Student: The target is an Lcl C-terminal domain-containing protein from Nitrospinota, possibly just one domain of it: MTEQARFVDNGNGTITDNKLQLMWKKTDSFQDTKKWQNWFRGHEYMQIVNLEKFGGFDDWRFPYEDEAFSLLELDKTNKDKYGDDIYLDAVFEPGSAGVTWTEDVKESAALVVQYEDGVKVWPSQYANLNMAVRLCRNLT

The starting binder is a nanobody: QLQLVESGGGLVQAGGSMRLSCAASGSVSDGYSGWHRQAPGKQRELVAAILDELKASDDSVKGRFTISRDNTKNTVYLQMNSLKVEDTAVYYCARTQYDEHPTTYWGQGTQVTVSS

In silico complex, binder last:
């Protein structure tokens, strides 16, 4: 009896995360728009993804810190937009920003998780260079 | 302050087509724009949006309405095809700017009336 894989590629641009009981988009906002997104533009991207009912769903959201950080896996290798190594499962589309915004906010900053090194940073919500968001949703 | 002017509305027969325009008073090289509508007795609803290269439309108008943008004219368009009586509403364009904080600017609206 084989152990259940953490990630299942659903074949429609969505990834089921069996560890967190979440669904992730296979592509991030940079891959979808060809532009970096500050925190606010990331939410407009989310609204568009929901308006299109991507994958048949309209409840896509930003991840929280623990959800975003859980995607960091030191034994996994993927490539970011620049071709640099990042610690993401290969199930996710290569060429991402290699980071994600979260819904964790303090004052005018929001938390970003970086998959190059697992560092958590608090840039301004208006910072956009190299910034993107990977959306998720609850499986329910 | 960004000003938005909608144009192109009017009376149209069901099954017809119409293109709305939303001209901005300033340069916007990229960003978020949306078309909303408000029918009598209903809440304003988002029907189509564009963010950079990404476009979307609501299920009620999917396949019939298409948002587009011409950055050289600072104008956003809504192409409306196969119009139905239920599309009758005041149509508003909106743009959001994110410099210091998000600010959404609205036009004054243009009436679209679809007759059977």
């Amino acid at each position: 009896m084989t152990e259940q894989a953490r990630f299942v590629d659903n074949g429609n641009g969505t990834i089921t995360d069996n560890k967190l009981q979440l669904m992730w988009k296979k592509t991030d906002s940079f891959q979808d728009t060809k532009k970096w997104q500050n925190w606010f533009r990331g939410h407009e991207y989310m609204q568009i993804v929901n308006l299109e009912k991507f994958g048949g769903f309209d409840d896509w959201r930003f991840p929280y810190e623990d959800e975003a950080f859980s995607l960091l896996e030191l034994d996994k290798t993927n490539k970011d937009k620049y071709g640099d190594d990042i610690y993401l499962d290969a199930v996710f589309e290569p060429g991402s920003a290699g980071v994600t915004w979260t819904e964790d906010v303090k004052e005018s900053a929001a938390l970003v998780v970086q998959y190059e090194d697992g560092v958590k940073v608090w840039p301004s919500q208006y910072a956009n260079l190299n910034m993107a968001v990977r959306l998720c949703r609850n499986l329910t | 302050q960004l000003q938005l002017v909608e144009s192109g509305g009017g009376l149209v027969q069901a099954g017809g087509s119409m293109r709305l325009s939303c001209a901005a008073s300033g340069s916007v090289s990229d960003g978020y724009s949306g078309w909303h509508r408000q029918a009598p007795g209903k809440q304003r609803e988002l029907v189509a949006a564009i963010l950079d290269e990404l476009k979307a439309s609501d299920d009620s108008v999917k396949g019939r309405f298409t948002i587009s943008r011409d950055n050289t004219k600072n104008t956003v368009y809504l192409q409306m095809n196969s119009l139905k009586v239920e599309d009758t509403a005041v149509y508003y364009c909106a743009r959001t700017q994110y410099d210091e904080h998000p600010t959404t600017y609205w036009g004054q609206g243009t009436q679209v009336t679809v007759s059977s």

Where do they meet?

Tutor: At a largely helical site on the target, where Phe40, Tyr45, Ile48 and Leu51 lie among charged residues such as Arg41, Glu44 and Glu52. Target loops add Lys35, Lys53 and Tyr126. Numbering runs sequentially along each chain, with no antibody scheme. Every structure and effect here is predicted, and none rests on a binding measurement.

Student: What does D52G do in the binder's CDR2 loop?

Tutor: It is predicted to be advantageous and is carried forward. Asp52 lies against target Lys35 and hydrogen bonds to target Gln37, whereas glycine makes little contact. However, binder Glu53 gains a backbone-to-backbone hydrogen bond with target Thr33 and rests against target Lys34. Glycine's flexibility may let the loop settle there.

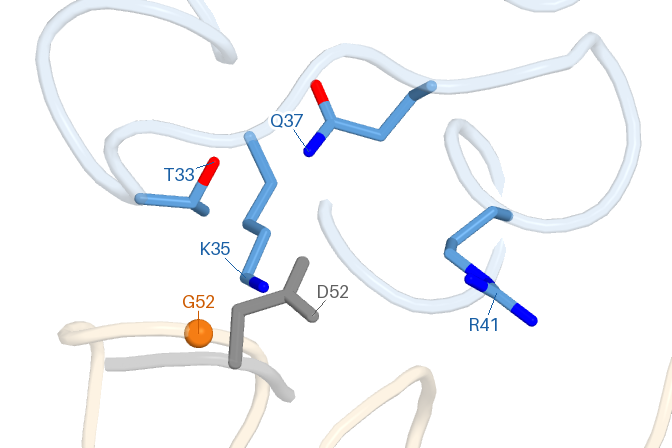
D52G is shown with the old side chain in gray, the new residue in orange, and target Thr33, Lys35, Gln37 and Arg41 in blue. These views use one predicted model apiece and draw its polar contacts as dashes; the text goes by what most predictions agree on, which may be fewer bonds.

Student: And H101W, in CDR3?

Tutor: This replacement is predicted to be tolerated, without a gain, so His101 stays. Both residues only graze target Tyr126, and the larger ring apparently finds nothing more to cover.

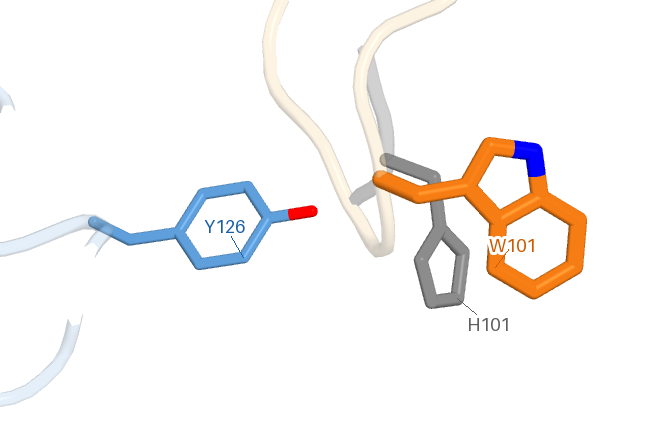
H101W is shown beside target Tyr126.

Student: How does L54N in CDR2 fare?

Tutor: It is far inferior by the score. Leu54 nestles against target Thr33, Tyr45 and Ile48, and with asparagine the binder cannot be placed reliably. A polar amide probably suits this mostly nonpolar patch poorly.

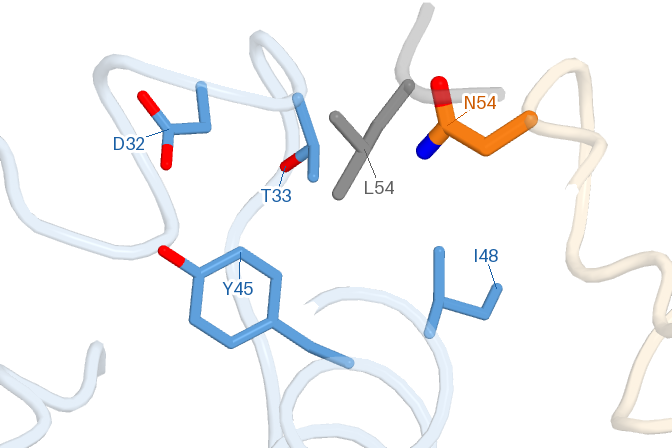
L54N is shown with target Asp32, Thr33, Tyr45 and Ile48.

Student: What about Y98F in CDR3?

Tutor: That variant is superior by the score and becomes the best design so far. Tyr98 contacts target Phe40, Arg41 and Glu44, hydrogen bonding to the last. Phenylalanine keeps the first two contacts and gives up the glutamate. Perhaps the hydroxyl's bond does not repay the cost of taking polar groups out of water.

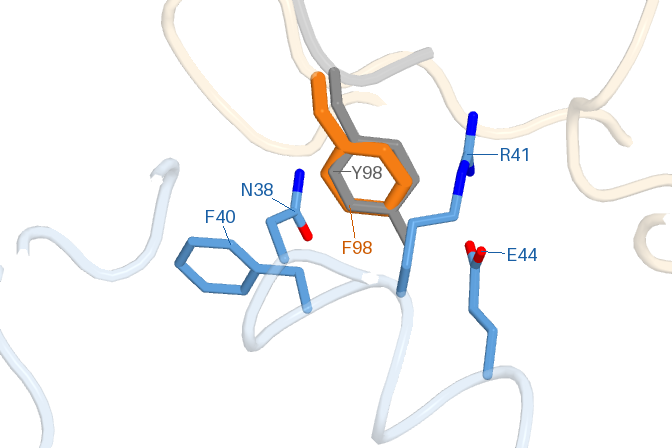
Y98F is shown with target Asn38, Phe40, Arg41 and Glu44.

Student: What happens with I50T in CDR2?

Tutor: It is predicted to be advantageous, and Thr50 is kept. Threonine is smaller and more polar than isoleucine, but both merely brush target Ile48, so the contacts do not explain the gain.

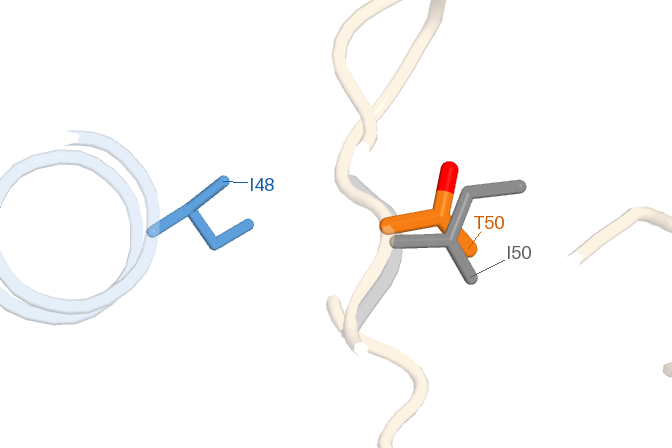
I50T is shown beside target Ile48.

Student: And F98N in CDR3?

Tutor: This variant is inferior by the score. In the best design so far, Phe98 sits against target Phe40, Arg41 and Tyr126, while asparagine hardly reaches the arginine. Binder Gln97 gains a backbone hydrogen bond to that arginine, but binder Thr96 loses its own, along with its packing against target Glu44. Binder Glu100 also loses its backbone bond to target Tyr126. The ring may help position the whole loop.

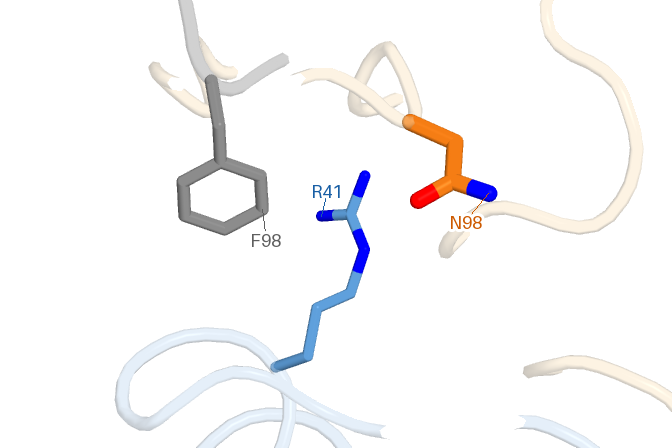
F98N is shown near target Arg41, with the old binder laid onto the new pose.

Student: What does F98P do?

Tutor: It is predicted to be severely damaging. Proline trades the ring's packing for a faint contact with target Arg41. Binder Thr96 and Gln97 form new hydrogen bonds to that arginine, but Thr96 loses its backbone bond there and its packing against target Glu44. Proline's constrained backbone may add to the cost of losing the aromatic surface.

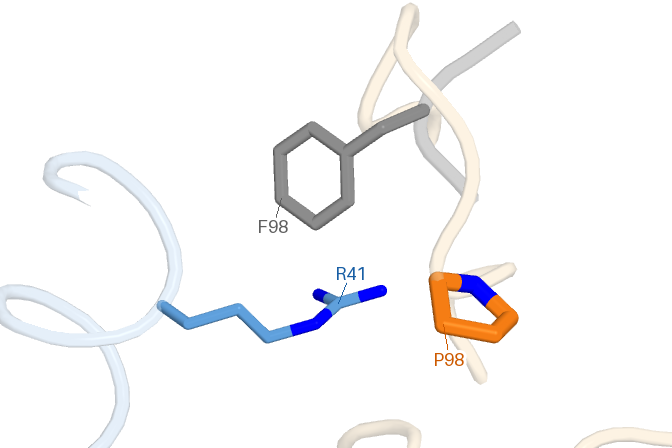
F98P is shown near target Arg41, with the old binder superimposed on the new pose.

Student: How about Y32R in CDR1?

Tutor: By the score, it is far inferior. Tyr32 lies against target Glu44 and Ile48, and the arginine variant yields no trustworthy arrangement of the complex. Although arginine could in principle pair with the glutamate, the site seems to prefer a flat ring.

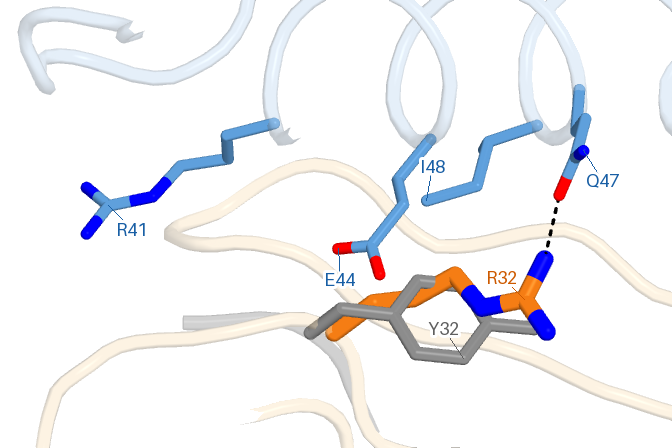
Y32R is shown with target Arg41, Glu44, Gln47 and Ile48.

Student: And S57E in CDR2?

Tutor: It is predicted to be tolerated, leaving the best design so far unchanged. Either residue only skims target Leu51 and Glu52, which may be why the added charge matters little.

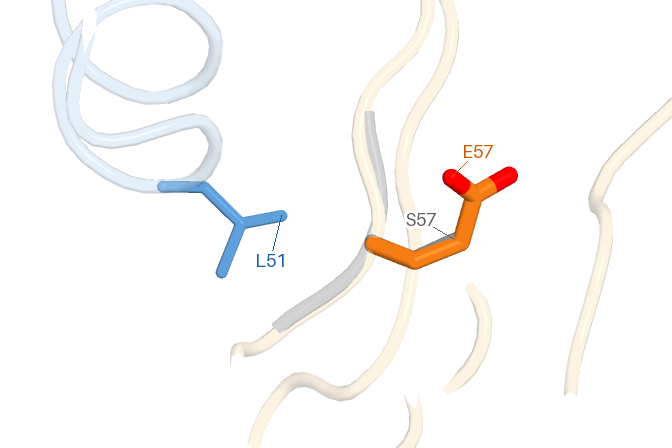
S57E is shown beside target Leu51.

Student: What comes of P102S in CDR3?

Tutor: The replacement is predicted to be very damaging. Pro102 rests against target Phe40 and Tyr126. Serine keeps the former contact and adds a hydrogen bond to target Asn38, but binder Phe98 loses its packing against both target rings, and binder Leu51 no longer leans on target Glu44. Proline's rigidity probably supports a loop shape that other contacts depend on.

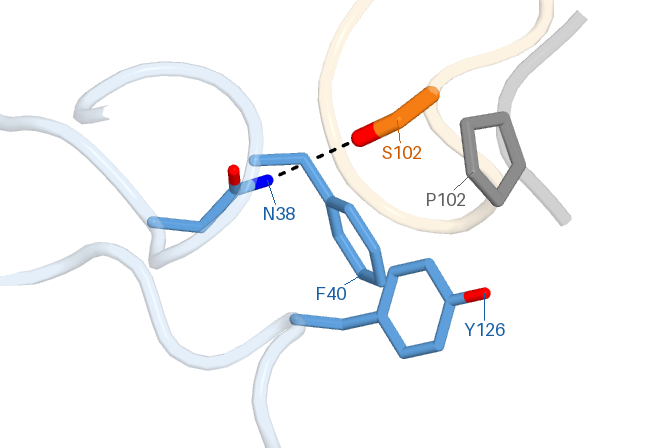
P102S is shown with target Asn38, Phe40 and Tyr126.

Student: What about A56G in CDR2?

Tutor: It is superior by the score and is carried forward. Ala56 presses against target Leu51 and Glu52, while glycine touches them and target Ile48 only lightly. The backbone of binder Ser57 gains a hydrogen bond to target Glu52, as binder Lys62 loses its bond to that residue's backbone. Again, glycine may free a neighbor to find a better position.

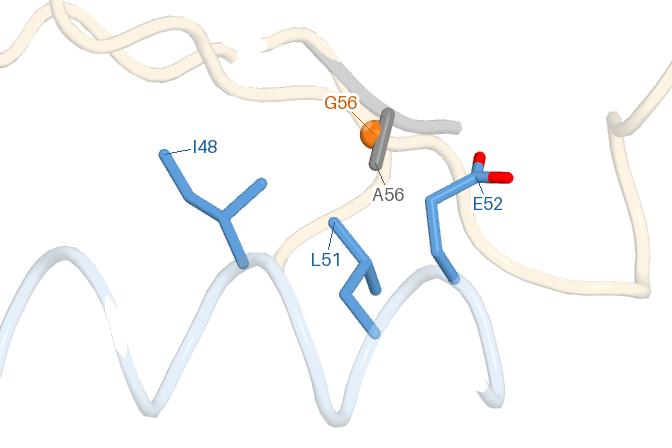
A56G is shown with target Ile48, Leu51 and Glu52.

Student: How does G31A in CDR1 turn out?

Tutor: It is predicted to be damaging. Both residues have only marginal contact with target Arg41, so the contacts offer no explanation. The loop might need a backbone conformation that glycine adopts more easily.

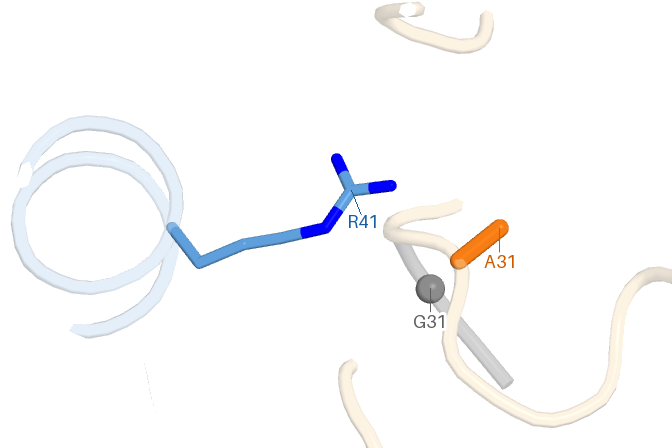
G31A is shown beside target Arg41.

Student: And F98Q in CDR3?

Tutor: That variant is inferior by the score. Glutamine only grazes target Arg41 and lacks the ring's packing against target Phe40 and Tyr126. Binder Thr96 again loses its backbone bond to the arginine and its packing against target Glu44. A longer amide seems no substitute for the ring either.

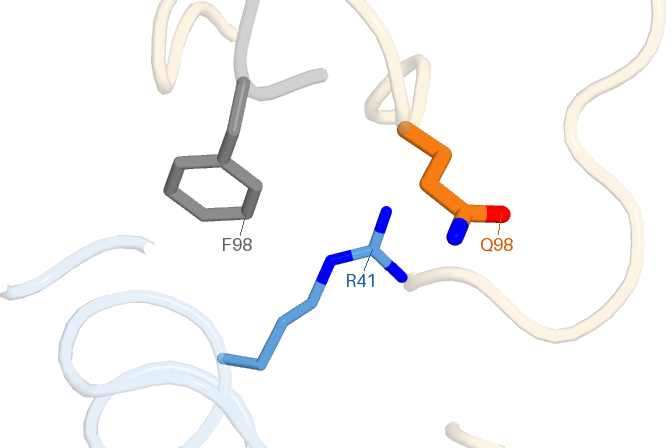
F98Q is shown near target Arg41, with the old binder overlaid on the new pose.

Student: What does S57H do in CDR2?

Tutor: It is about level by the score, so Ser57 stays. Both residues hydrogen bond to target Glu52 through the backbone, which probably makes the side chain unimportant. Binder Lys62 regains its bond to that glutamate's backbone, with no evident benefit.

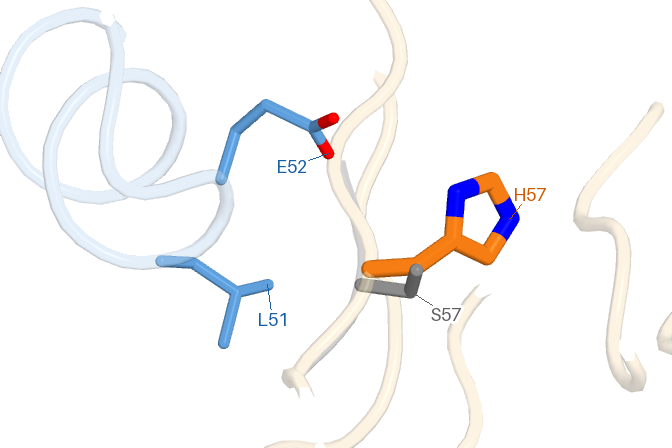
S57H is shown with target Leu51 and Glu52.

Student: How about D30Y in CDR1?

Tutor: It is predicted to be damaging. Asp30 forms a salt bridge with target Lys35, whereas tyrosine simply lies against the lysine. That packing apparently cannot make up for the lost charge pair.

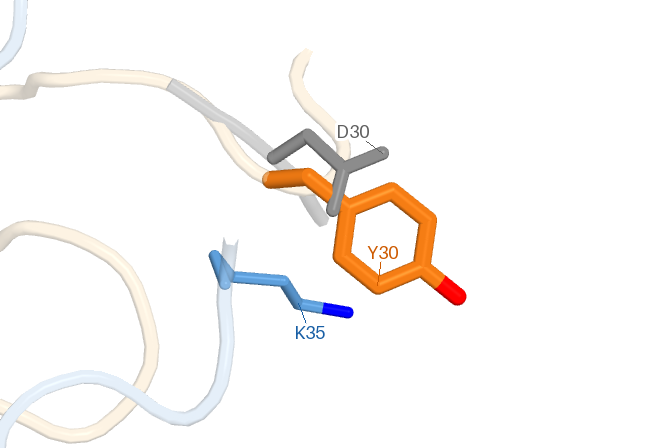
D30Y is shown beside target Lys35.

Student: Which design is best overall?

Tutor: The one combining I50T, D52G, A56G and Y98F. It is far superior to the start by the score, and its interface is predicted with confidence. Its sequence is: QLQLVESGGGLVQAGGSMRLSCAASGSVSDGYSGWHRQAPGKQRELVAATLGELKGSDDSVKGRFTISRDNTKNTVYLQMNSLKVEDTAVYYCARTQFDEHPTTYWGQGTQVTVSS

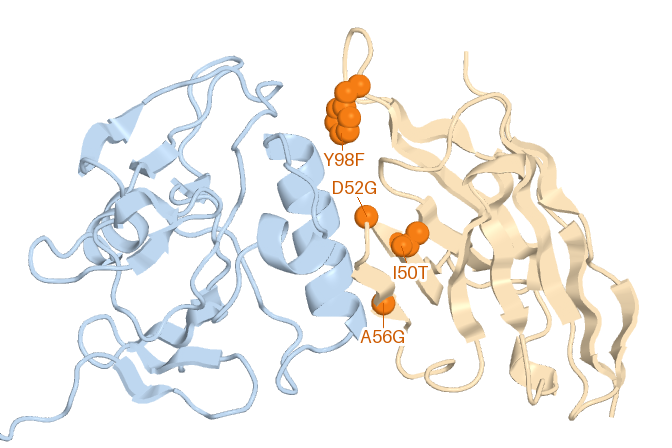
The whole final complex is shown with the target in pale blue, the binder in pale orange, and side chains that differ from the start as orange spheres.

Student: So what does this target want from a binder?

Tutor: The predictions favor nonpolar and aromatic packing: binder Leu54 against target Thr33, Tyr45 and Ile48, binder Tyr32 against target Glu44 and Ile48, and binder Phe98 and Pro102 against target Phe40 and Tyr126. They also favor an acidic binder Asp30 opposite target Lys35. Salt bridges from binder Asp59 and Lys62 to target Lys53 and Glu52, respectively, appear in the model, though no variant tests them.

Within the binder's loops, the predictions prefer glycine at 31, 52 and 56 and threonine at 50, while 57 and 101 accept the replacements tried. They argue against amides at 54 or 98, proline at 98, arginine at 32, tyrosine at 30, and trading Pro102's packing for a serine hydrogen bond.